A phenylalanine at the end of a run of acidic loop residues marked the binding site on the target, a disulfide oxidoreductase from Bacillales. The binder was an antibody Fv, numbered sequentially along each chain. All structures and outcomes were computed, and none was tested at the bench.

Target sequence: MSQSHPVIEVFGADIICASCVNAPSSKDTYEWLQAAISRKYPEQPFTIRYIDIEGVIDNERDQDYANRIQEDEFFYPLVLVNDEVVGEGYVQIKPVFTALESAGFVPTEE

Starting Fv: VH: EVQLVESGGGLVQPGGSLRLSCAASGFTISDYAIHWVRQAPGKGLEWVAYIKASRGKTSYADSVKGRFTISADTSKNTAYLQMNSLRAEDTAVYYCARRSSGPPPGFYYWGQGTLVTVSS VL: DIQMTQSPSSLSASVGDRVTITCRASQSISYALAWYQQKPGKAPKLLIYSADNLQSGVPSRFSGSRSGTDFTLTISSLQPEDFATYYCQQYLSLPWTFGQGTKVEIK

Here is the predicted structure of the unmutated complex.
């Protein structure tokens, strides 16, 4: 149990804000990130999880992020990689990839 | 169209009080965090306080904590900044501001500002 | 609190010059950085969000970049209407903090 993989977390909610033009849903962001990471870093294990900020949350750390989103400190979807905030609202893939590569991921670029 | 209009600035003596208003239109004020940001003459921007009324949340910069109170009246769609025990260093133009509810994060909507002068 | 150190505090440049303004965060703020333009007597205007995303309606001569905790605003070819003061701001954690500003004067 000494190996650890990068952990990606997506905090989100079902409702897209009324003034968000072309923004993906929180769930779309979660699914898109999972697919994009797997494609760029094949066979490199990672954990990705989705946290519904309006759902039942059973630990203080996740509840703290959910509260801060509800209080407009962050916009959802909020994305973290290894405890570092890498995106909120309209999440861009480059900061996510940069954080993963800092954690030792090697891209499959041809 | 989203608009924010500040009012209530003026001249006040040290130790005095003043209440600023931020009238909102084009959105329901309780649904969004409303921030106050101030700028002393010839100086930079300083975040002061915010309220997210629908969540009952307020937060203050250390420089104003205990002296300023932020509130909102949803029936008037207006936020307020009650400033007590005013000091010369509180002299500034006070802006109310709101983040976009989408991407762009950061303060997209600003009012025009209202000047508060604290002087003997 | 996260401190934002901005430089230079002022500069003078000619129309057509490339202008670079830098902002350093005292700790990691990831991409949670905005750039604002403020003209005399006006409220600040959002130029760039998420360190390098250009706000809609902002001329393409403006760009932003990040290297670690160092952030750069670049104006590729300065125009007369770019006379203003520019501020960076972190929005990762409260209290949200601004750089002290850079005044750009056009000769």
């Amino acid at each position: 149990m000494s190996q650890s993989h990068p952990v990606i977390e997506v905090f989100g909610a079902d409702i897209i804000c009324a003034s968000c033009v072309n923004a993906p849903s929180s769930k779309d962001t979660y699914e898109w990130l999972q697919a994009a990471i797997s494609r760029k870093y094949p066979e490199q294990p990672f954990t990705i999880r989705y946290i519904d900020i309006e759902g039942v949350i059973d630990n203080e750390r996740d509840q703290d992020y959910a509260n801060r989103i509800q209080e407009d400190e962050f916009f959802y979807p909020l994305v973290l990689v290894n405890d570092e905030v890498v995106g909120e609202g309209y999440v861009q893939i480059k900061p996510v990839f940069t954080a993963l590569e800092s954690a030792g991921f090697v891209p499959t670029e041809e | 169209e989203v608009q924010l209009v500040e009012s209530g600035g003026g001249l006040v003596q040290p130790g005095g009080s003043l209440r600023l208003s931020c009238a909102a239109s084009g959105f329901t004020i309780s649904d969004y965090a409303i921030h106050w940001v101030r700028q002393a003459p010839g100086k930079g921007l300083e975040w002061v306080a915010y309220i997210k009324a629908s969540r009952g949340k307020t937060s203050y910069a250390d420089s104003v904590k205990g002296r300023f109170t932020i509130s909102a009246d949803t029936s008037k769609n207006t936020a307020y900044l009650q400033m007590n025990s005013l000091r010369a260093e509180d002299t500034a133009v006070y802006y109310c501001a709101r983040r976009s509810s989408g991407p762009p994060p950061g303060f997209y909507y600003w009012g025009q500002g209202t000047l508060v002068t604290v002087s003997s | 609190d996260i401190q934002m150190t901005q430089s230079p505090s002022s500069l003078s440049a000619s129309v057509g010059d490339r202008v670079t303004i830098t902002c350093r965060a005292s700790q990691s703020i990831s991409y949670a950085l905005a750039w604002y333009q403020q003209k005399p007597g006006k409220a600040p205007k959002l130029l760039i969000y998420s360190a390098d995303n250009l706000q809609s309606g902002v001329p393409s001569r403006f760009s932003g970049s990040r290297s670690g905790t160092d952030f750069t605003l670049t104006i590729s070819s300065l125009q007369p209407e770019d006379f203003a003061t520019y501020y960076c701001q972190q929005y990762l954690s409260l209290p949200w903090t601004f750089g002290q500003g850079t005044k750009v004067e056009i000769k």

In the starting model, the heavy chain faced the target's Gln70 to Phe75, Glu88 and Tyr90. The light chain reached the target's Glu73, the strand residues Glu84 and Val85, and Gln92 and Pro95. This design was the first lead.

## Heavy-chain Tyr50

The first design changed tyrosine 50 to leucine in CDR-H2, where the tyrosine hydrogen-bonded to the backbone of target Glu71. The interface was predicted to become much weaker. No reliable pose emerged, possibly because leucine lacks both the reach and the hydroxyl for that bond.

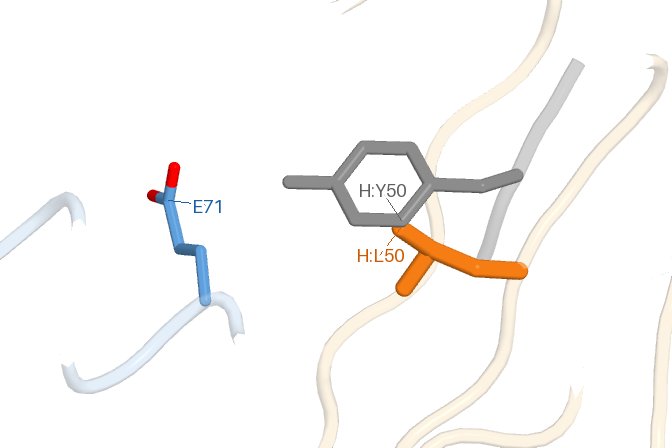
Heavy-chain tyrosine 50 to leucine beside target Glu71, with the old side chain gray, the new one orange and the target blue. Only one of the repeated predictions is pictured each time, with dashes for its possible hydrogen bonds; the text counts only contacts that most of the models share.

## Heavy-chain Arg99

Arginine 99 to isoleucine altered a CDR-H3 residue that formed a salt bridge with target Glu88, hydrogen-bonded to the backbone of Asp72 and Glu73, and lay against Phe75. In the model, this looked like a large step backward. The Fv could not be placed with confidence, probably because a hydrocarbon side chain offers neither charge nor hydrogen bonds to this acidic patch.

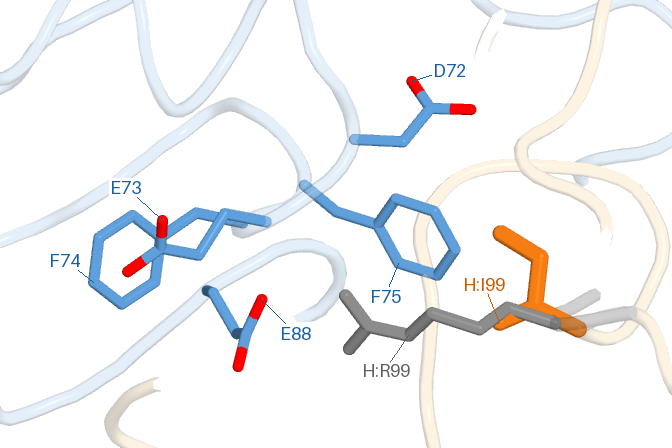
Heavy-chain arginine 99 to isoleucine, overlaid on the lead's pose, with target Asp72 to Phe75 and Glu88.

## Heavy-chain Pro104

Proline 104 to isoleucine changed the middle of a run of CDR-H3 prolines, a residue that only grazed target Phe75. Predicted affinity increased greatly, and this design became the current lead.

Isoleucine made just as little contact, but its neighbors did more. Heavy-chain Arg99 gained a salt bridge with target Asp72, and Pro103 met target Phe75 and Gly89, although heavy-chain Lys52 lost its polar links to target Gln70 and Asp72. Removing proline's backbone constraint may have let the loop settle better.

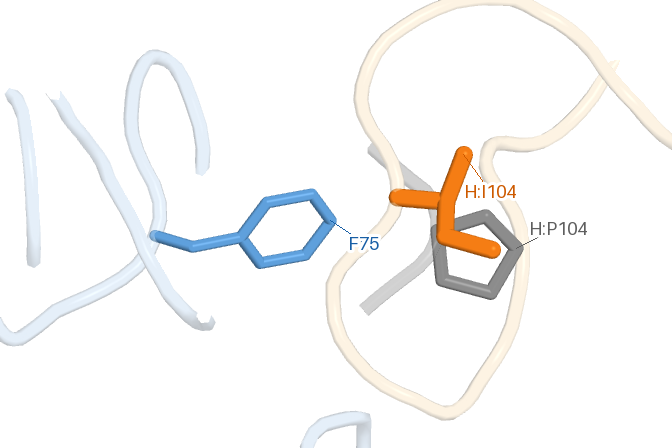
Heavy-chain proline 104 to isoleucine near target Phe75.

## Heavy-chain Pro105

Next came proline 105 to aspartate, at a position resting against target Glu88. This design was predicted to be a far worse binder than the current lead, and its pose was uncertain. A carboxylate beside the glutamate would probably be repelled, and the loop may also have needed this proline's rigidity.

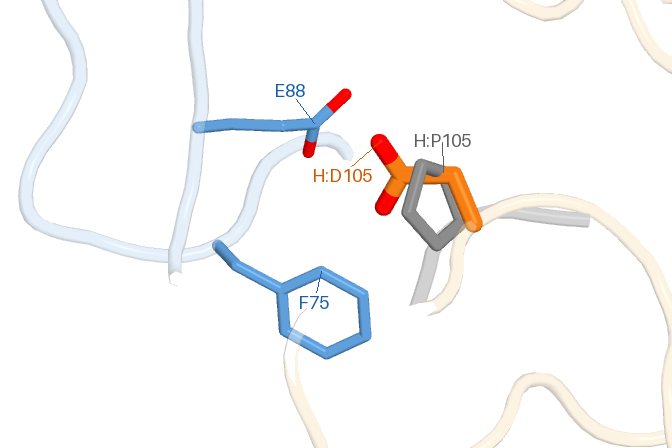
Heavy-chain proline 105 to aspartate, overlaid on the lead's pose, with target Phe75 and Glu88.

## Heavy-chain Gly102

Glycine 102 to histidine added a side chain where CDR-H3 had only brushed target Ser19, Val21 and Tyr90. The modelled complex showed impaired binding.

Histidine lay against target Cys20, Phe75 and Tyr76 and hydrogen-bonded to the Tyr76 backbone. However, heavy-chain Arg99 lost its salt bridge to target Asp72, and Pro103 left target Phe75. By reaching into the site, the ring may have displaced more useful contacts than it made.

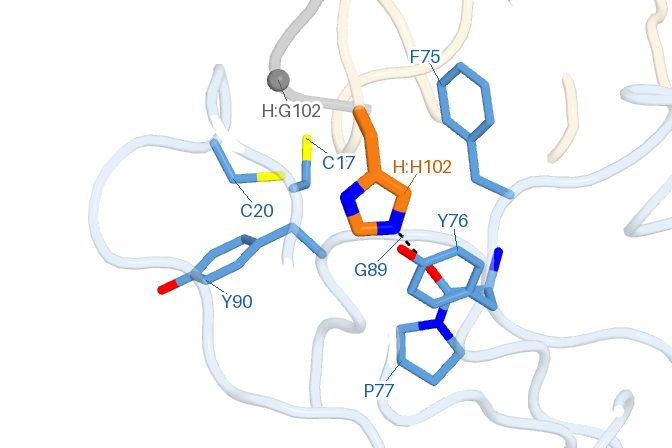
Heavy-chain glycine 102 to histidine among target Cys17, Cys20, Phe75, Tyr76 and Tyr90.

## Heavy-chain Arg99 in the Ile104 background

Arginine 99 to isoleucine was repeated in the current lead, where the arginine paired with both Asp72 and Glu88 of the target. Computed affinity worsened sharply. Again no dependable pose was found, suggesting that the altered loop still relied on this charge.

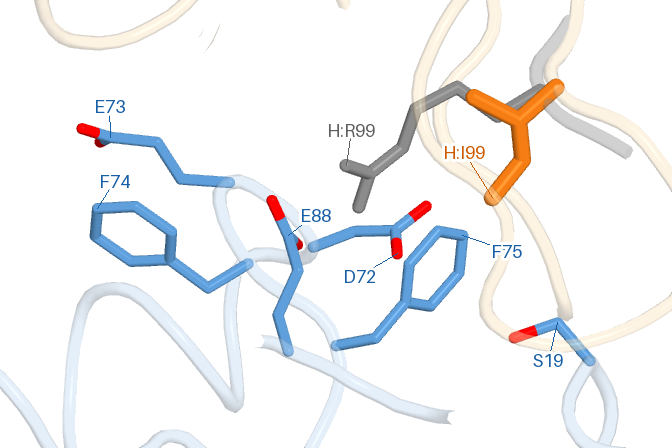
Heavy-chain arginine 99 to isoleucine, overlaid on the lead's pose, with target Asp72, Glu73, Phe75 and Glu88.

## Heavy-chain Arg55

Arginine 55 to asparagine shortened a CDR-H2 side chain that lay along target Gln70 and hydrogen-bonded to it. The predicted interface became far weaker, with no well-defined pose. Asparagine can also donate hydrogen bonds, but it may have been too short, and it lacks a positive charge to complement the nearby acidic loop.

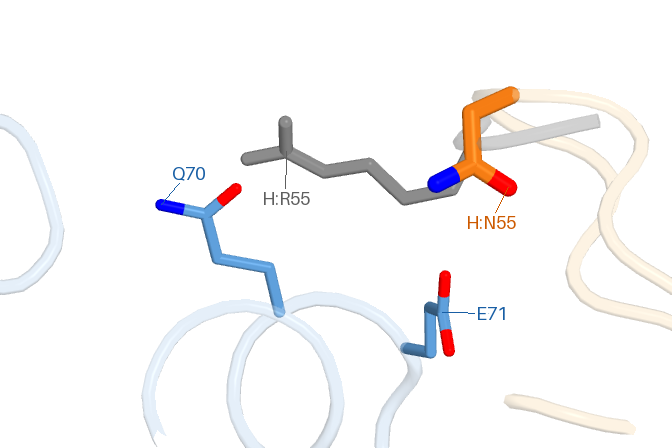
Heavy-chain arginine 55 to asparagine, overlaid on the lead's pose, with target Gln70 and Glu71.

## Leucine at heavy-chain position 99

Arginine 99 to leucine placed a differently branched side chain at the position contacting target Asp72, Phe75 and Glu88. The prediction marked a major setback.

Leucine kept the contact with Phe75 but none of arginine's polar bonds. Heavy-chain Lys52 recovered its salt bridge to target Asp72, while Tyr50 lost its bond to target Glu71. Nonpolar contact alone was apparently not enough here.

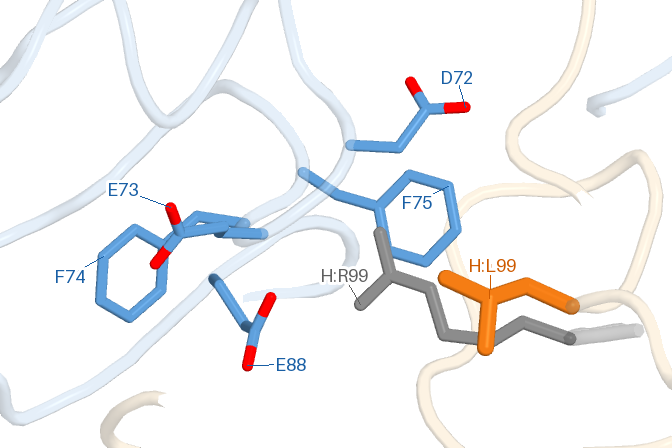
Heavy-chain arginine 99 to leucine with target Asp72 to Phe75 and Glu88.

## Light-chain Leu94

Leucine 94 to arginine changed a CDR-L3 residue resting on target Glu73. Affinity was expected to increase, and the design became the current lead.

Arginine kept that contact and added a salt bridge to Glu73. Heavy-chain Tyr50 also moved its hydrogen bond from the target's Glu71 backbone to Glu73. Pairing this carboxylate seemingly outweighed the cost of bringing a positive charge near target Arg68.

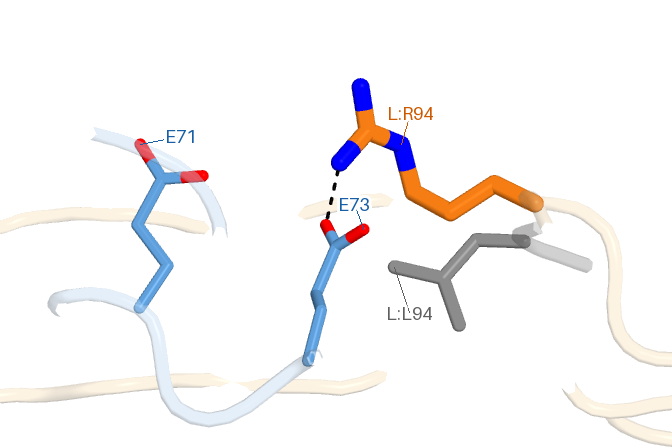
Light-chain leucine 94 to arginine with target Glu71 and Glu73.

## Heavy-chain Ile104

Isoleucine 104 to alanine trimmed a side chain that had only marginal contact with target Phe75. The model rated this a neutral change, and isoleucine was retained.

Alanine likewise skimmed Phe75, and heavy-chain Pro105 took over from Pro103 against that ring. The earlier gain at position 104 therefore probably owed more to removing proline than to isoleucine's bulk.

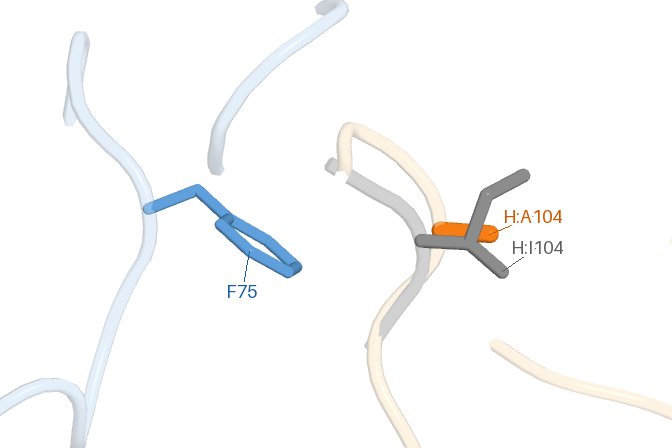
Heavy-chain isoleucine 104 to alanine near target Phe75.

## Heavy-chain Lys52, Arg99 and Pro103

This design combined lysine 52 to tyrosine, arginine 99 to asparagine and proline 103 to methionine. On the target, Lys52 had contacted Gln70 to Asp72, Arg99 had bridged Asp72 and Glu88, and Pro103 had sat among Cys20, Phe75, Gly89 and Tyr90. The complex showed severely impaired binding in the prediction.

No credible pose resulted. Losing Arg99 was a plausible cause, but the substitutions' effects could not be separated.

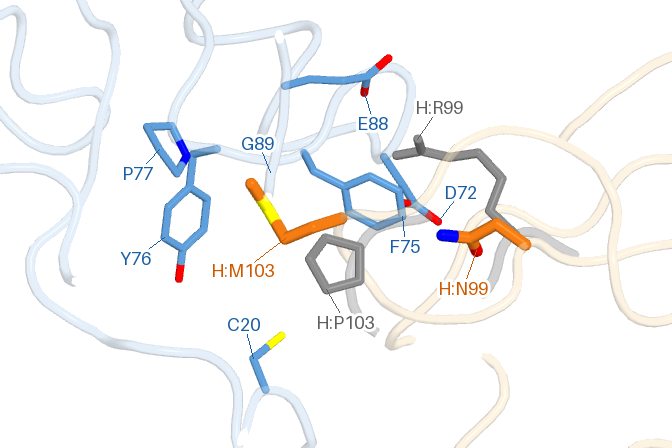
Heavy-chain proline 103 to methionine and arginine 99 to asparagine, overlaid on the lead's pose, with target Cys20, Asp72, Phe75 and Glu88.

## Heavy-chain Ser100 with light-chain Ser30 and Ala32

Heavy-chain serine 100 to asparagine accompanied light-chain serine 30 to asparagine and alanine 32 to valine, both in CDR-L1. Ser100 had grazed target Phe75, Ser30 had hydrogen-bonded to target Glu84 and the Val85 backbone, and Ala32 had made no stable contact. Predicted affinity improved, and all three substitutions entered the current lead.

Asn30 kept the bond to Glu84, lost the one to Val85 and reached target Val86. Val32 met target Val85, whereas Asn100 made no lasting contact. Elsewhere, light-chain Tyr31 gained contact with target Lys94 and heavy-chain Ile104 with target Tyr90, while light-chain Arg66 lost a salt bridge to target Glu84. Better coverage of the strand's valines may explain the gain, although no substitution was tested alone.

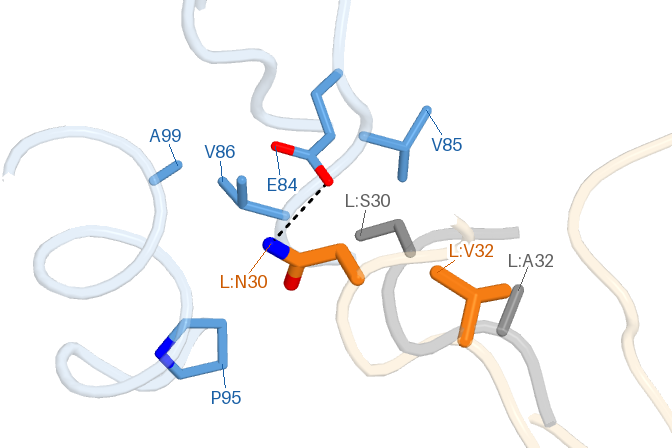
Light-chain serine 30 to asparagine and alanine 32 to valine with target Glu84, Val85, Val86, Pro95 and Ala99.

## Heavy-chain Pro103

Proline 103 to isoleucine replaced the ring nestled among target Cys20, Phe75, Gly89 and Tyr90. The interface was computed to become weaker.

Isoleucine touched the same residues, but heavy-chain Arg99 no longer lay against target Phe74, nor Ile104 against target Tyr90. This proline may have held the loop in a shape that positioned its neighbors.

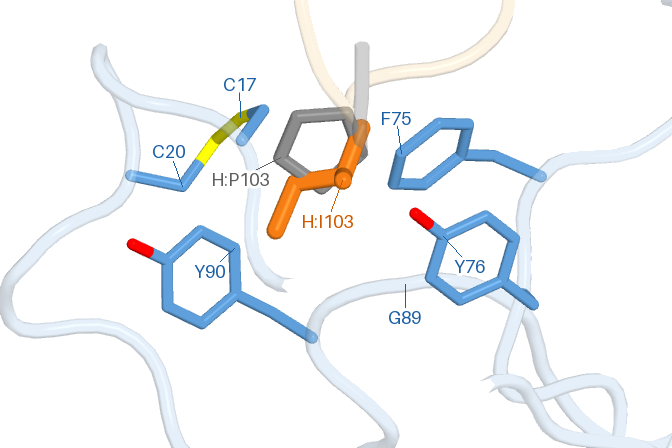
Heavy-chain proline 103 to isoleucine among target Cys20, Phe75, Gly89 and Tyr90.

## Heavy-chain Arg99 and Gly102 with light-chain Tyr31

Heavy-chain arginine 99 to glutamine and glycine 102 to asparagine were combined with light-chain tyrosine 31 to valine. On the target, Arg99 had engaged Asp72 to Phe74 and Glu88, Gly102 had brushed Phe75, and Tyr31 had covered Lys94, Pro95 and Thr98. The modelled design looked like a large step backward.

Its placement was unresolved. Losing arginine's charge fitted the earlier results, but a shorter side chain at position 31, or the new Asn102, could also have contributed.

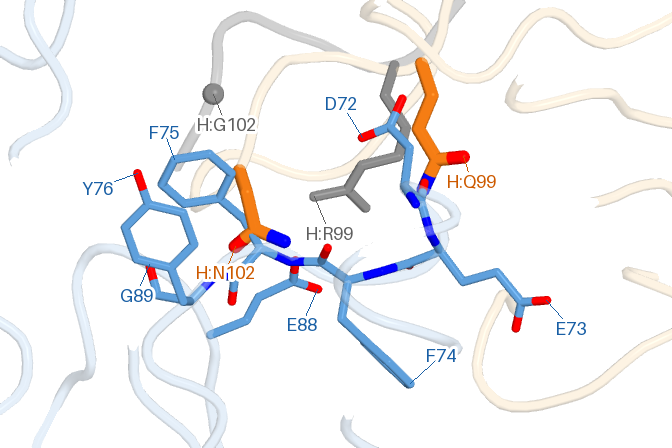
Heavy-chain arginine 99 to glutamine and glycine 102 to asparagine, overlaid on the lead's pose, with target Asp72 to Tyr76 and Glu88.

## Leucine at heavy-chain position 102

Glycine 102 to leucine enlarged a residue that only skirted target Phe75. Affinity was predicted to stay about the same, and glycine was kept.

Leucine made only glancing contact with target Phe75 and Tyr90, while heavy-chain Arg99 exchanged backbone partners and kept its salt bridges. Unlike histidine, leucine stayed at the periphery, suggesting that size alone was no obstacle here.

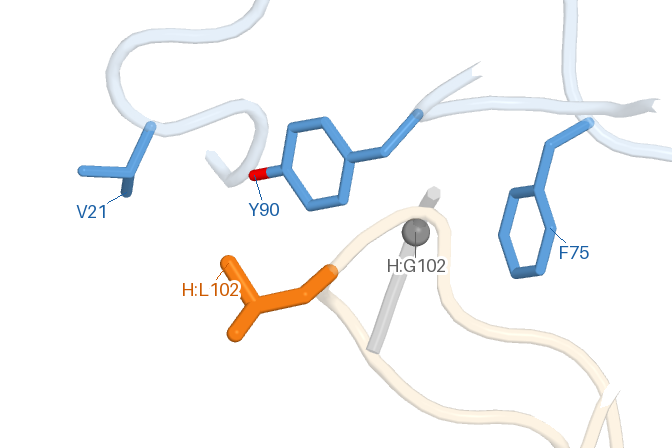
Heavy-chain glycine 102 to leucine with target Val21, Phe75 and Tyr90.

## Final design and target preferences

The best design carried heavy-chain Asn100 and Ile104 with light-chain Asn30, Val32 and Arg94. It was predicted to bind far better than the starting Fv, with a confidently modelled interface.

Final Fv: VH: EVQLVESGGGLVQPGGSLRLSCAASGFTISDYAIHWVRQAPGKGLEWVAYIKASRGKTSYADSVKGRFTISADTSKNTAYLQMNSLRAEDTAVYYCARRNSGPIPGFYYWGQGTLVTVSS VL: DIQMTQSPSSLSASVGDRVTITCRASQSINYVLAWYQQKPGKAPKLLIYSADNLQSGVPSRFSGSRSGTDFTLTISSLQPEDFATYYCQQYLSRPWTFGQGTKVEIK

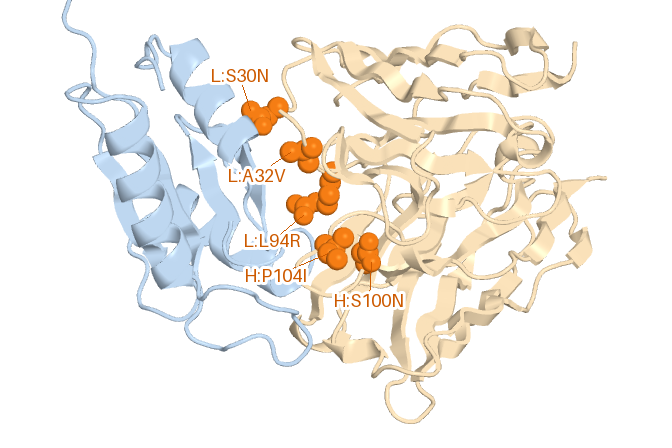
The final complex, with the target pale blue, the binder pale orange and side chains that differ from the start shown as orange spheres.

The predictions favored long, positively charged side chains around the target's acidic loop: heavy-chain Arg99 between Asp72 and Glu88, light-chain Arg94 at Glu73, and heavy-chain Arg55 along Gln70 and Glu71. Heavy-chain Tyr50 supplied a hydrogen-bonding aromatic to the same loop.

At the surface formed by target Cys20, Phe75, Gly89 and Tyr90, they favored proline at heavy-chain position 103, followed by isoleucine or alanine at 104. Along target Glu84 to Val86, light-chain Asn30 and Val32 offered a polar and nonpolar pairing, supported only as part of a combined change.

The predictions argued against uncharged replacements for heavy-chain Arg99 or Arg55, leucine at 50, proline at 104, an acid at 105 beside target Glu88, and a residue at 102 that gains contacts at its neighbors' expense.